# Substitutions in a nanobody against a DUF1844 domain-containing protein

The surface covered by the nanobody on this bacterial DUF1844 domain-containing protein was largely helical, with leucine, valine and methionine set among small polar residues and a few acidic side chains. All structures and binding changes described here were computed, and none was measured in the laboratory.

Target sequence: MTEKDSPVSIDFSTFAVSLGSAALMGLGLAKNPATGNFEKNLDSAKLHIDLLTMLKEKTKGNLTKEEEELLNALLYDTKMRYVEVVKGESKEETKAK

Starting nanobody sequence: DVQLVESGGGLVQAGGSLGLSCAASGTFLIYASVGWYRQAPGKQREMVATSLITVKINYADSAKGRFTISRDNAKNTVYLQMNSLKPEDTAVYYCNYVEYVPGQPSLSYWGQGTQVTVSS

A model of the two together, with the target as the first chain:
Amino acid sequence: MTEKDSPVSIDFSTFAVSLGSAALMGLGLAKNPATGNFEKNLDSAKLHIDLLTMLKEKTKGNLTKEEEELLNALLYDTKMRYVEVVKGESKEETKAK
Amino acid sequence: DVQLVESGGGLVQAGGSLGLSCAASGTFLIYASVGWYRQAPGKQREMVATSLITVKINYADSAKGRFTISRDNAKNTVYLQMNSLKPEDTAVYYCNYVEYVPGQPSLSYWGQGTQVTVSS
């Protein structure tokens, strides 16, 4: 039984996760579900990580402990993956120069 | 196309253990919400365990201390380890996957279910 039309409840945590998912799509690590394709775009990945960072600043003192832990985990994971991807591309750029 | 296939169900005696698997294809599980639900005959489907990333994990009161949800992102597989099984755990168990993408409605997918039968 597969259902596509019943969203789960929308809250801060699922919103933050959606931004993390967009960051992964920009890193080339997840498909865009609207197109079914990998669509790597490092500028878009950075933008979504910056959006998560802005959310952390704007919500300081206003999150439950669970929400804060989730946001911090998303930021840590997306930033770590961003560095790994950029580091791989920097090695490729250095070779080309 | 997300496709979810549960496996691992079967007949087990009370007090026993059983591990369920849910293989997902066509997607990347890291930031999906994953969950296990169950439906016994004549009852509504109920949540057993959910996981949003490895941080936000919830269990039904009936499952706490006995069941463990986990995921292996390299295999795109979600697991439910069930210990200390009781006849009341008899049900069809379904895995659930929810994708969240900005600017789009969230997408919820369900597997076909796997039967768990716990005899006394």

Residues are numbered sequentially along each chain, without an antibody numbering scheme. Each mutant was built on the incumbent, the best design up to that point, and compared with it.

## Y31K/Y100F/P102E

Y31K/Y100F/P102E, placed in the starting design, shifted predicted binding very unfavorably and was discarded. In CDR1, Y31 had lain against target G20, L24, L74 and T78 and hydrogen-bonded to D77. In CDR3, Y100 had covered target V8, T14, V17 and S18, and P102 target S18, L19 and A22. The mutant could not be placed reliably, perhaps because two charges now faced mostly uncharged surfaces.

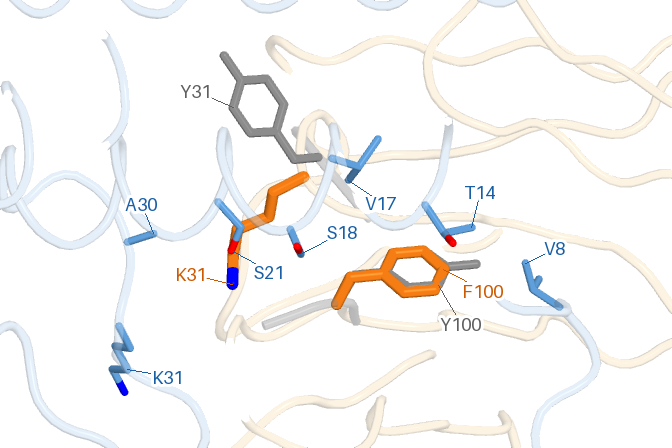
Y31K and Y100F near target T14, V17, S18 and S21, with old side chains gray, new ones orange and target residues blue. Each close-up shows one of several predicted models, with close polar atoms joined by dashes; the text follows the consensus of the predictions, so the two can differ.

## L52F/Y109Q

Under L52F/Y109Q, modelled binding was essentially unaffected, and the incumbent stayed. In CDR2, L52 had contacted target S13, V17 and L70, whereas the larger phenylalanine met S13 and T14. Position 109 in CDR3 lost target T2. The binder shifted, trading its K56 salt bridge to target D11 for one from its D1 to target K31, so gains may have offset losses.

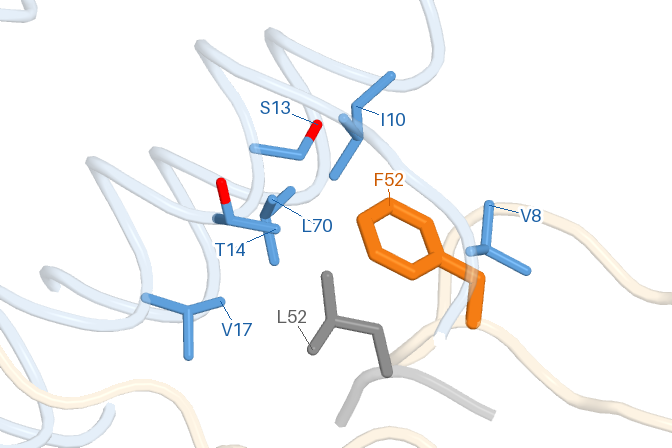
L52F among target S13, T14, V17 and L70.

## L52V/L107S

The L52V/L107S mutant's predicted affinity stayed about level with the incumbent's, and the edits were dropped. The shorter V52 met target I10 instead of S13, V17 and L70, while position 107 in CDR3 lost a marginal contact with target K4. The binder again shifted and exchanged the same salt bridges, apparently accommodating hydrophobic residues of different sizes by moving.

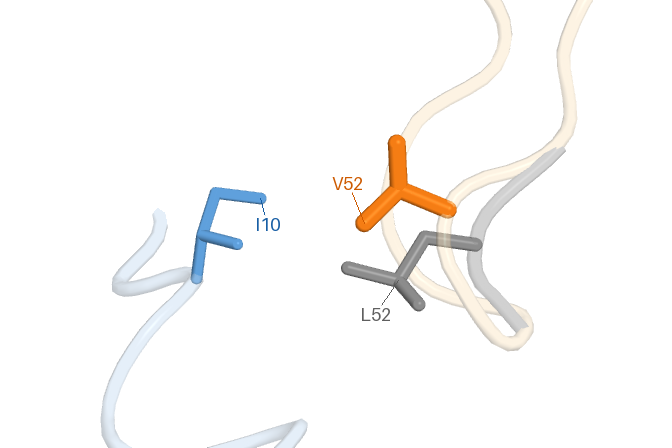
L52V beside target I10, with the old binder superposed on the new pose.

## Y100V/Q104Y

Y100V/Q104Y produced looser predicted binding than the incumbent and was rejected. In CDR3, Q104 had only grazed target N32, P33 and A34, whereas Y100 had stretched along target T14, V17 and S18. Valine may have been too short for that surface, although the mutant's placement was too uncertain to tell.

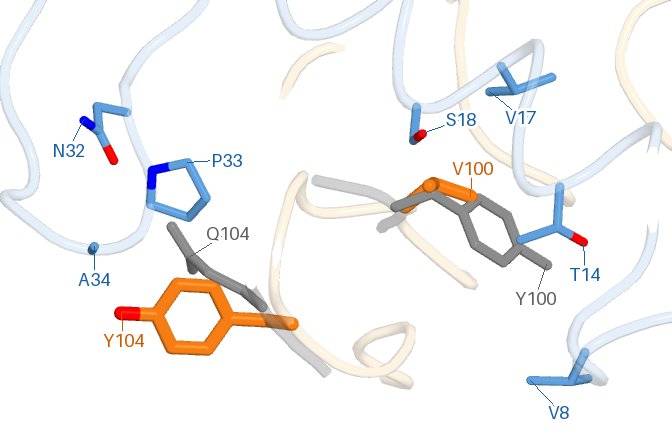
Y100V and Q104Y with target T14, V17, S18 and N32 to A34.

## S108Y

S108Y, placed in the incumbent, left computed binding about where it was and was not kept. The CDR3 serine had brushed target E3 and K4, and tyrosine merely skimmed D5 to V8. The added ring seemingly found nowhere to bury itself.

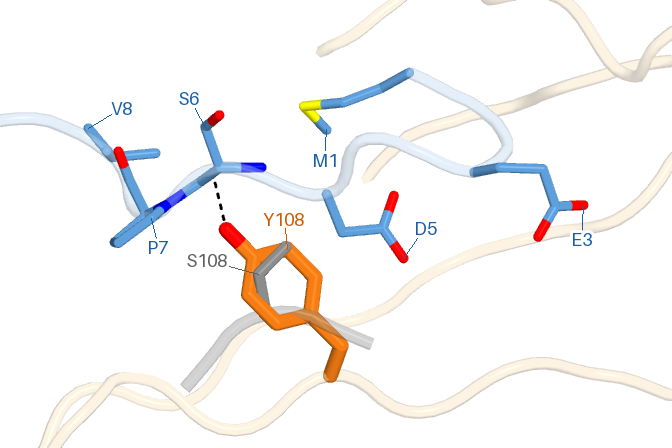
S108Y near target E3 and D5 to V8.

## L52E/S108R

Under L52E/S108R, predicted binding was worse, and the incumbent stood. No dependable arrangement emerged. L52 had rested against target V17 and L70, where a carboxylate would shed water without gaining a countercharge. That seems the likelier liability, as S108 had been peripheral, but the arginine was not tested alone.

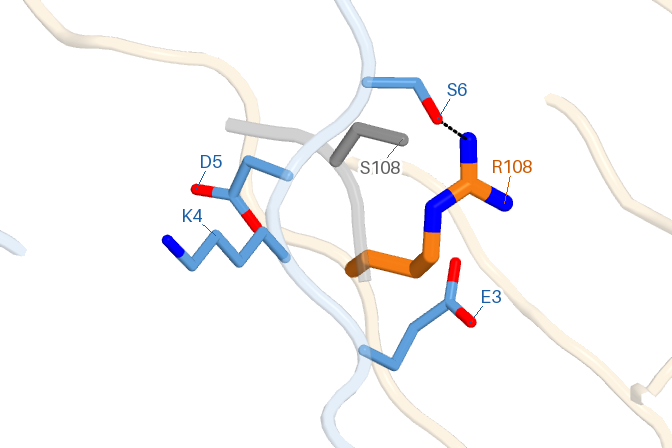
S108R near target E3, K4, D5 and S6.

## P102Q/Y109Q

The P102Q/Y109Q mutant's expected affinity sank below the incumbent's, and it was set aside. The compact ring of P102 had fitted against target S18, L19 and A22, and Y109 against target T2. The new contacts were uncertain. Because Y109Q had appeared in a neutral mutant, suspicion fell on the flexible, polar glutamine at 102.

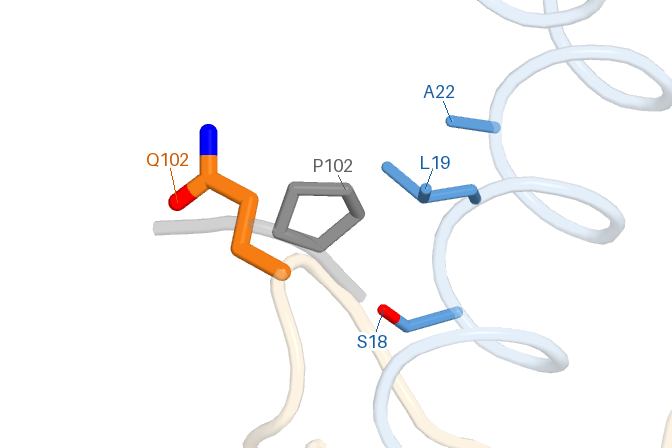
P102Q beside target S18, L19 and A22.

## I30P/I53W

I30P/I53W produced tighter modelled binding and became the incumbent. In CDR1, I30 had only grazed target L24, D77 and R81, while proline settled against L24. In CDR2, tryptophan extended isoleucine's contact with target L74 to L70, A73 and D77. Greater nonpolar burial at either site may have outweighed losses elsewhere, including the hydrogen bond from the Y100 backbone to target S21.

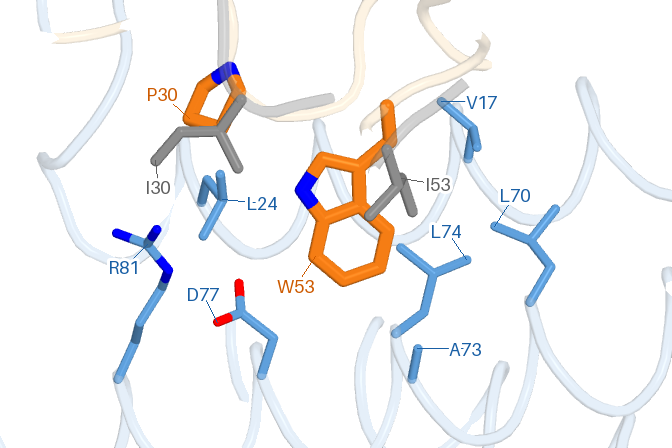
I53W and I30P with target L24, L70, A73, L74 and D77.

## Y100A/S106Y

Introducing Y100A/S106Y shifted predicted binding unfavorably, and neither edit was retained. A100 scarcely reached target T14, S18 and S21 and lost V17. Tyrosine at 106, also in CDR3, met target I10 and T14 in place of V8, but apparently could not replace the ring removed from position 100.

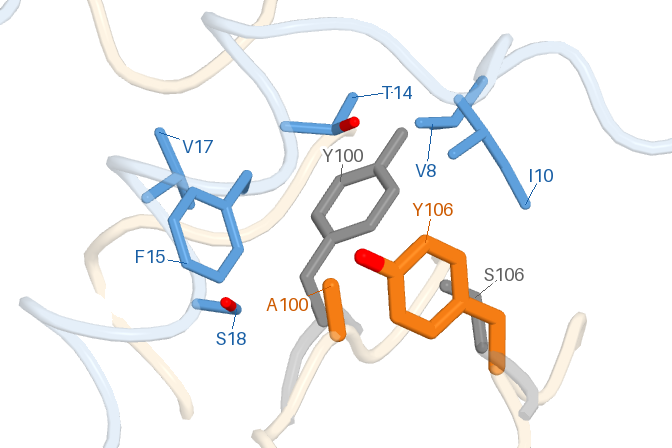
Y100A and S106Y with target V8, I10, T14, V17 and S18.

## V101L

Under V101L, computed binding was better, and the edit was carried forward. Both valine and leucine at this CDR3 position contacted target M25 and P33, so the contacts alone did not explain the gain. The longer leucine may have filled that hydrophobic space more closely.

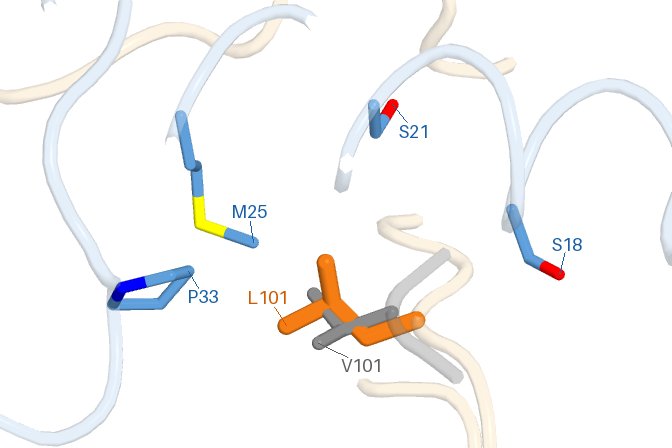
V101L with target S18, S21, M25 and P33.

## Y100S/P102T

The Y100S/P102T mutant's predicted affinity fell far below the incumbent's, and it was discarded. Small hydroxyl-bearing residues replaced the tyrosine on target T14, V17 and S18 and the proline on S18, L19 and A22. No reliable complex resulted, plausibly because CDR3 lost both contact area and rigidity.

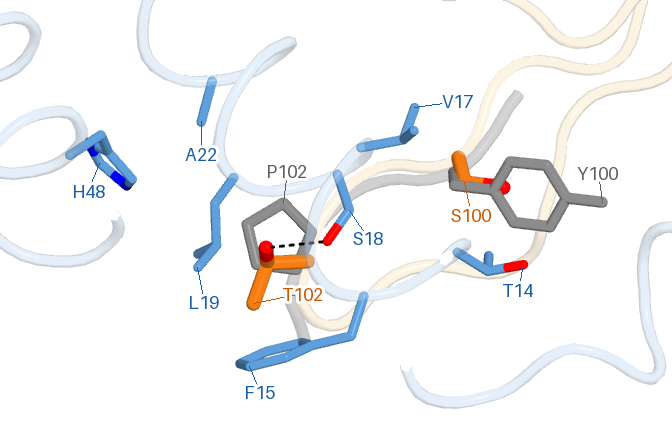
P102T and Y100S with target T14, V17, S18, L19 and A22.

## W53L/T54G/E99I

W53L/T54G/E99I gave tighter predicted binding and replaced the incumbent. L53 kept target L70 and L74 but released A73 and D77, and neither residue at 54 made a stable contact. In CDR3, isoleucine offered target P33 a nonpolar partner in place of glutamate. The binder shifted, bringing L52, V55 and L107 against target L70, E69 and P33, respectively. No single edit could be credited.

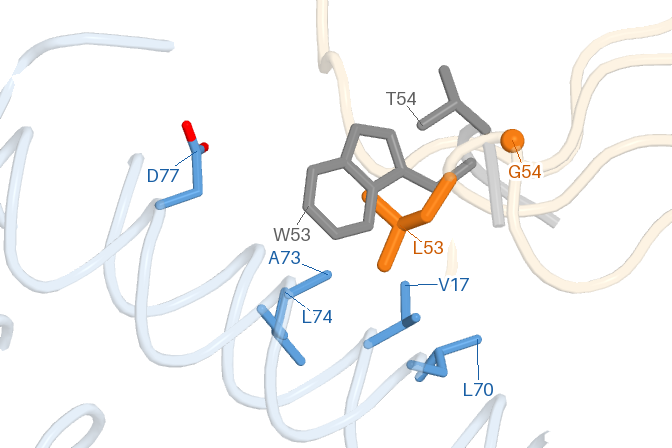
W53L and T54G with target L70, A73, L74 and D77.

## Y31T/V98I/P102A

Placed in the incumbent, Y31T/V98I/P102A shifted modelled binding very unfavorably and was rejected. T31 kept target G20 and hydrogen-bonded to S21, but lost L24, L74, T78 and the bond to D77. A102 only brushed target S18 and L19, and the neighboring L101 lost target M25. Position 98 in CDR3 remained out of contact, making the two truncations the likelier causes.

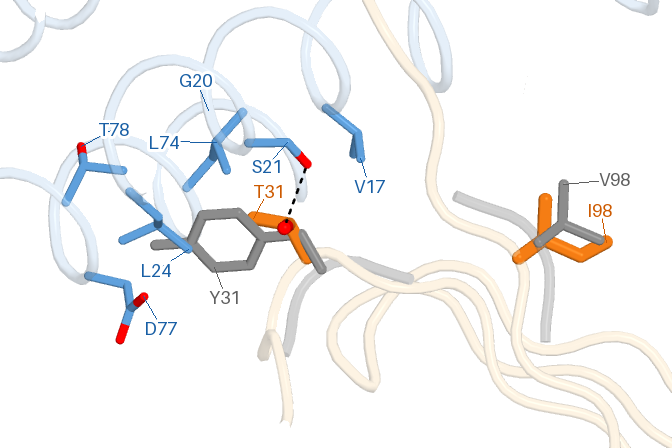
Y31T and V98I with target G20, S21, L24, L74 and D77.

## F28N

Under F28N, predicted binding was worse, so phenylalanine stayed. This CDR1 residue had touched target L29 and A30 only lightly, and asparagine made no lasting contact. Binder P30 also lost target L24, suggesting that the ring helped to position the loop.

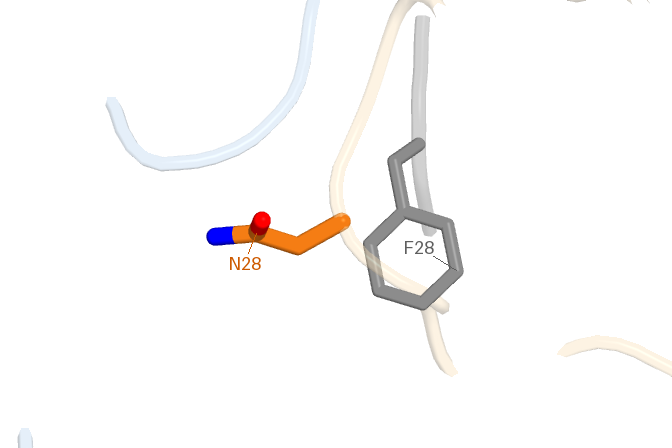
F28N, with no target residue near enough to be drawn.

## P30R/L101I/S108G

The P30R/L101I/S108G mutant's expected affinity dropped below the incumbent's, and it was not kept. R30 exchanged target L24 for a salt bridge with D77, but lay against the like-charged target R81. I101 retained target P33 and lost M25, while position 108 stayed unengaged. Repulsion and lost hydrophobic contact may both have contributed.

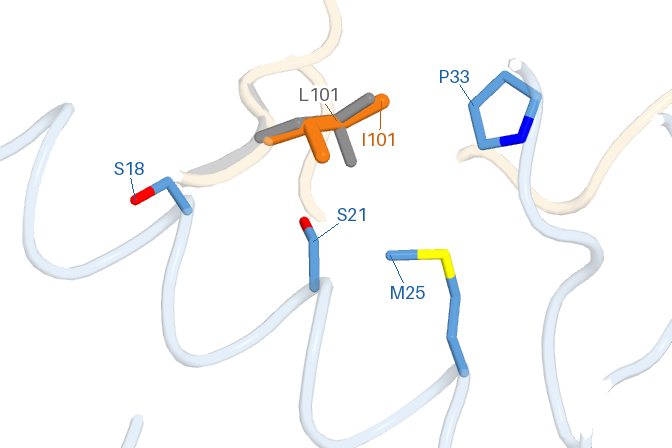
L101I with target S18, S21, M25 and P33.

## S33Q/S106A

S33Q/S106A produced tighter computed binding than the incumbent and was adopted. Neither serine had held a stable contact. The longer Q33, in CDR1, hydrogen-bonded to the backbone of target P7, and A106 rested against target V8. Binder N96 and V98 also met target P7, and Y100 bonded to the backbone of target S9. Together the edits appeared to secure the target's N-terminal loop.

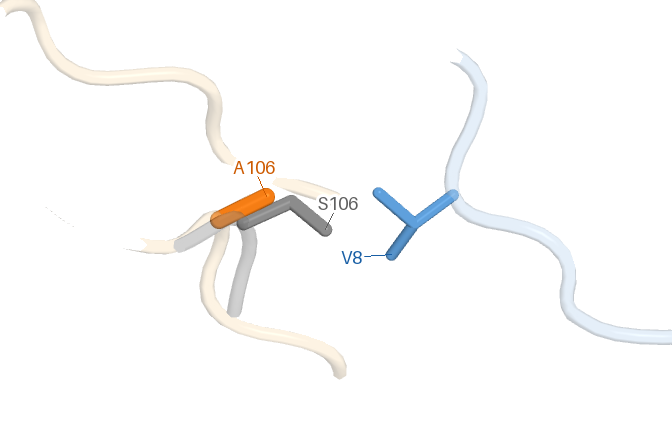
S106A beside target V8.

## Y100L

Y100L, placed in the incumbent, shifted predicted binding unfavorably and was dropped. Leucine covered target V8, T14, V17 and S18 and kept the main-chain bond to S21, but had no hydroxyl for the backbone of S9. Binder A106 and W110 also lost target V8 and P7, respectively. Hydrophobic contact alone thus seemed insufficient here.

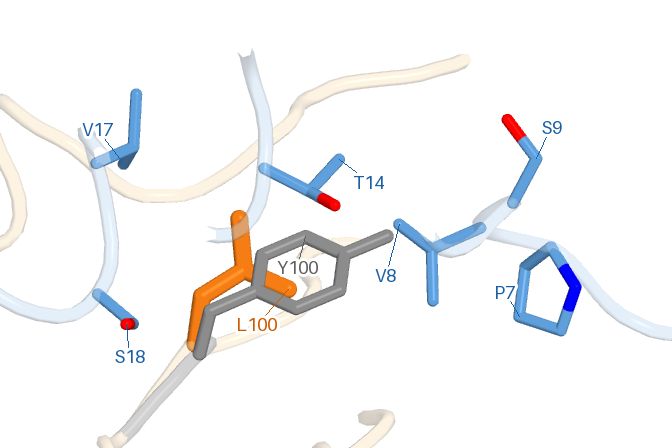
Y100L with target V8, S9, T14, V17 and S18.

## The resulting design and the target's preferences

The best design carried I30P/S33Q/I53L/T54G/E99I/V101L/S106A. It was predicted to bind far better than the starting nanobody, with a confidently modelled interface.

Final nanobody sequence: DVQLVESGGGLVQAGGSLGLSCAASGTFLPYAQVGWYRQAPGKQREMVATSLLGVKINYADSAKGRFTISRDNAKNTVYLQMNSLKPEDTAVYYCNYVIYLPGQPALSYWGQGTQVTVSS

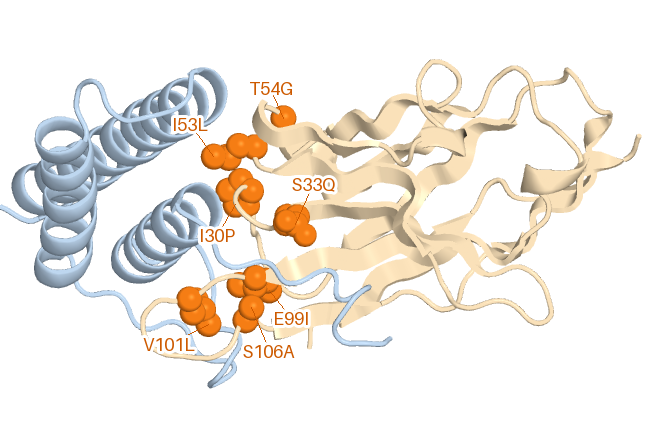
The final complex, with the target pale blue, the binder pale orange and side chains that differ from the start as orange spheres.

The predictions favored a binder built around two tyrosines, each combining a broad ring with a hydrogen bond: Y31 against target L24, L74 and D77, and Y100 along target T14, V17 and S18, reaching S9. Around them, the preferred residues were nonpolar: leucines at 52 and 53 for target V17, L70 and L74, leucine over valine at 101 for target M25 and P33, and proline at 102 for target S18 and A22. P30, L53, G54 and I99 were favored only as members of combined edits, as were Q33 and A106 along the target's N-terminal loop.

The predictions disfavored leucine at 100 and asparagine at 28. Mutants that shrank position 31 or 100, replaced P102, or put a charge at 30, 31 or 52 also fared worse, although always alongside other edits. Overall, they favored close nonpolar packing on the target's helices, with polar groups placed where a partner was within reach.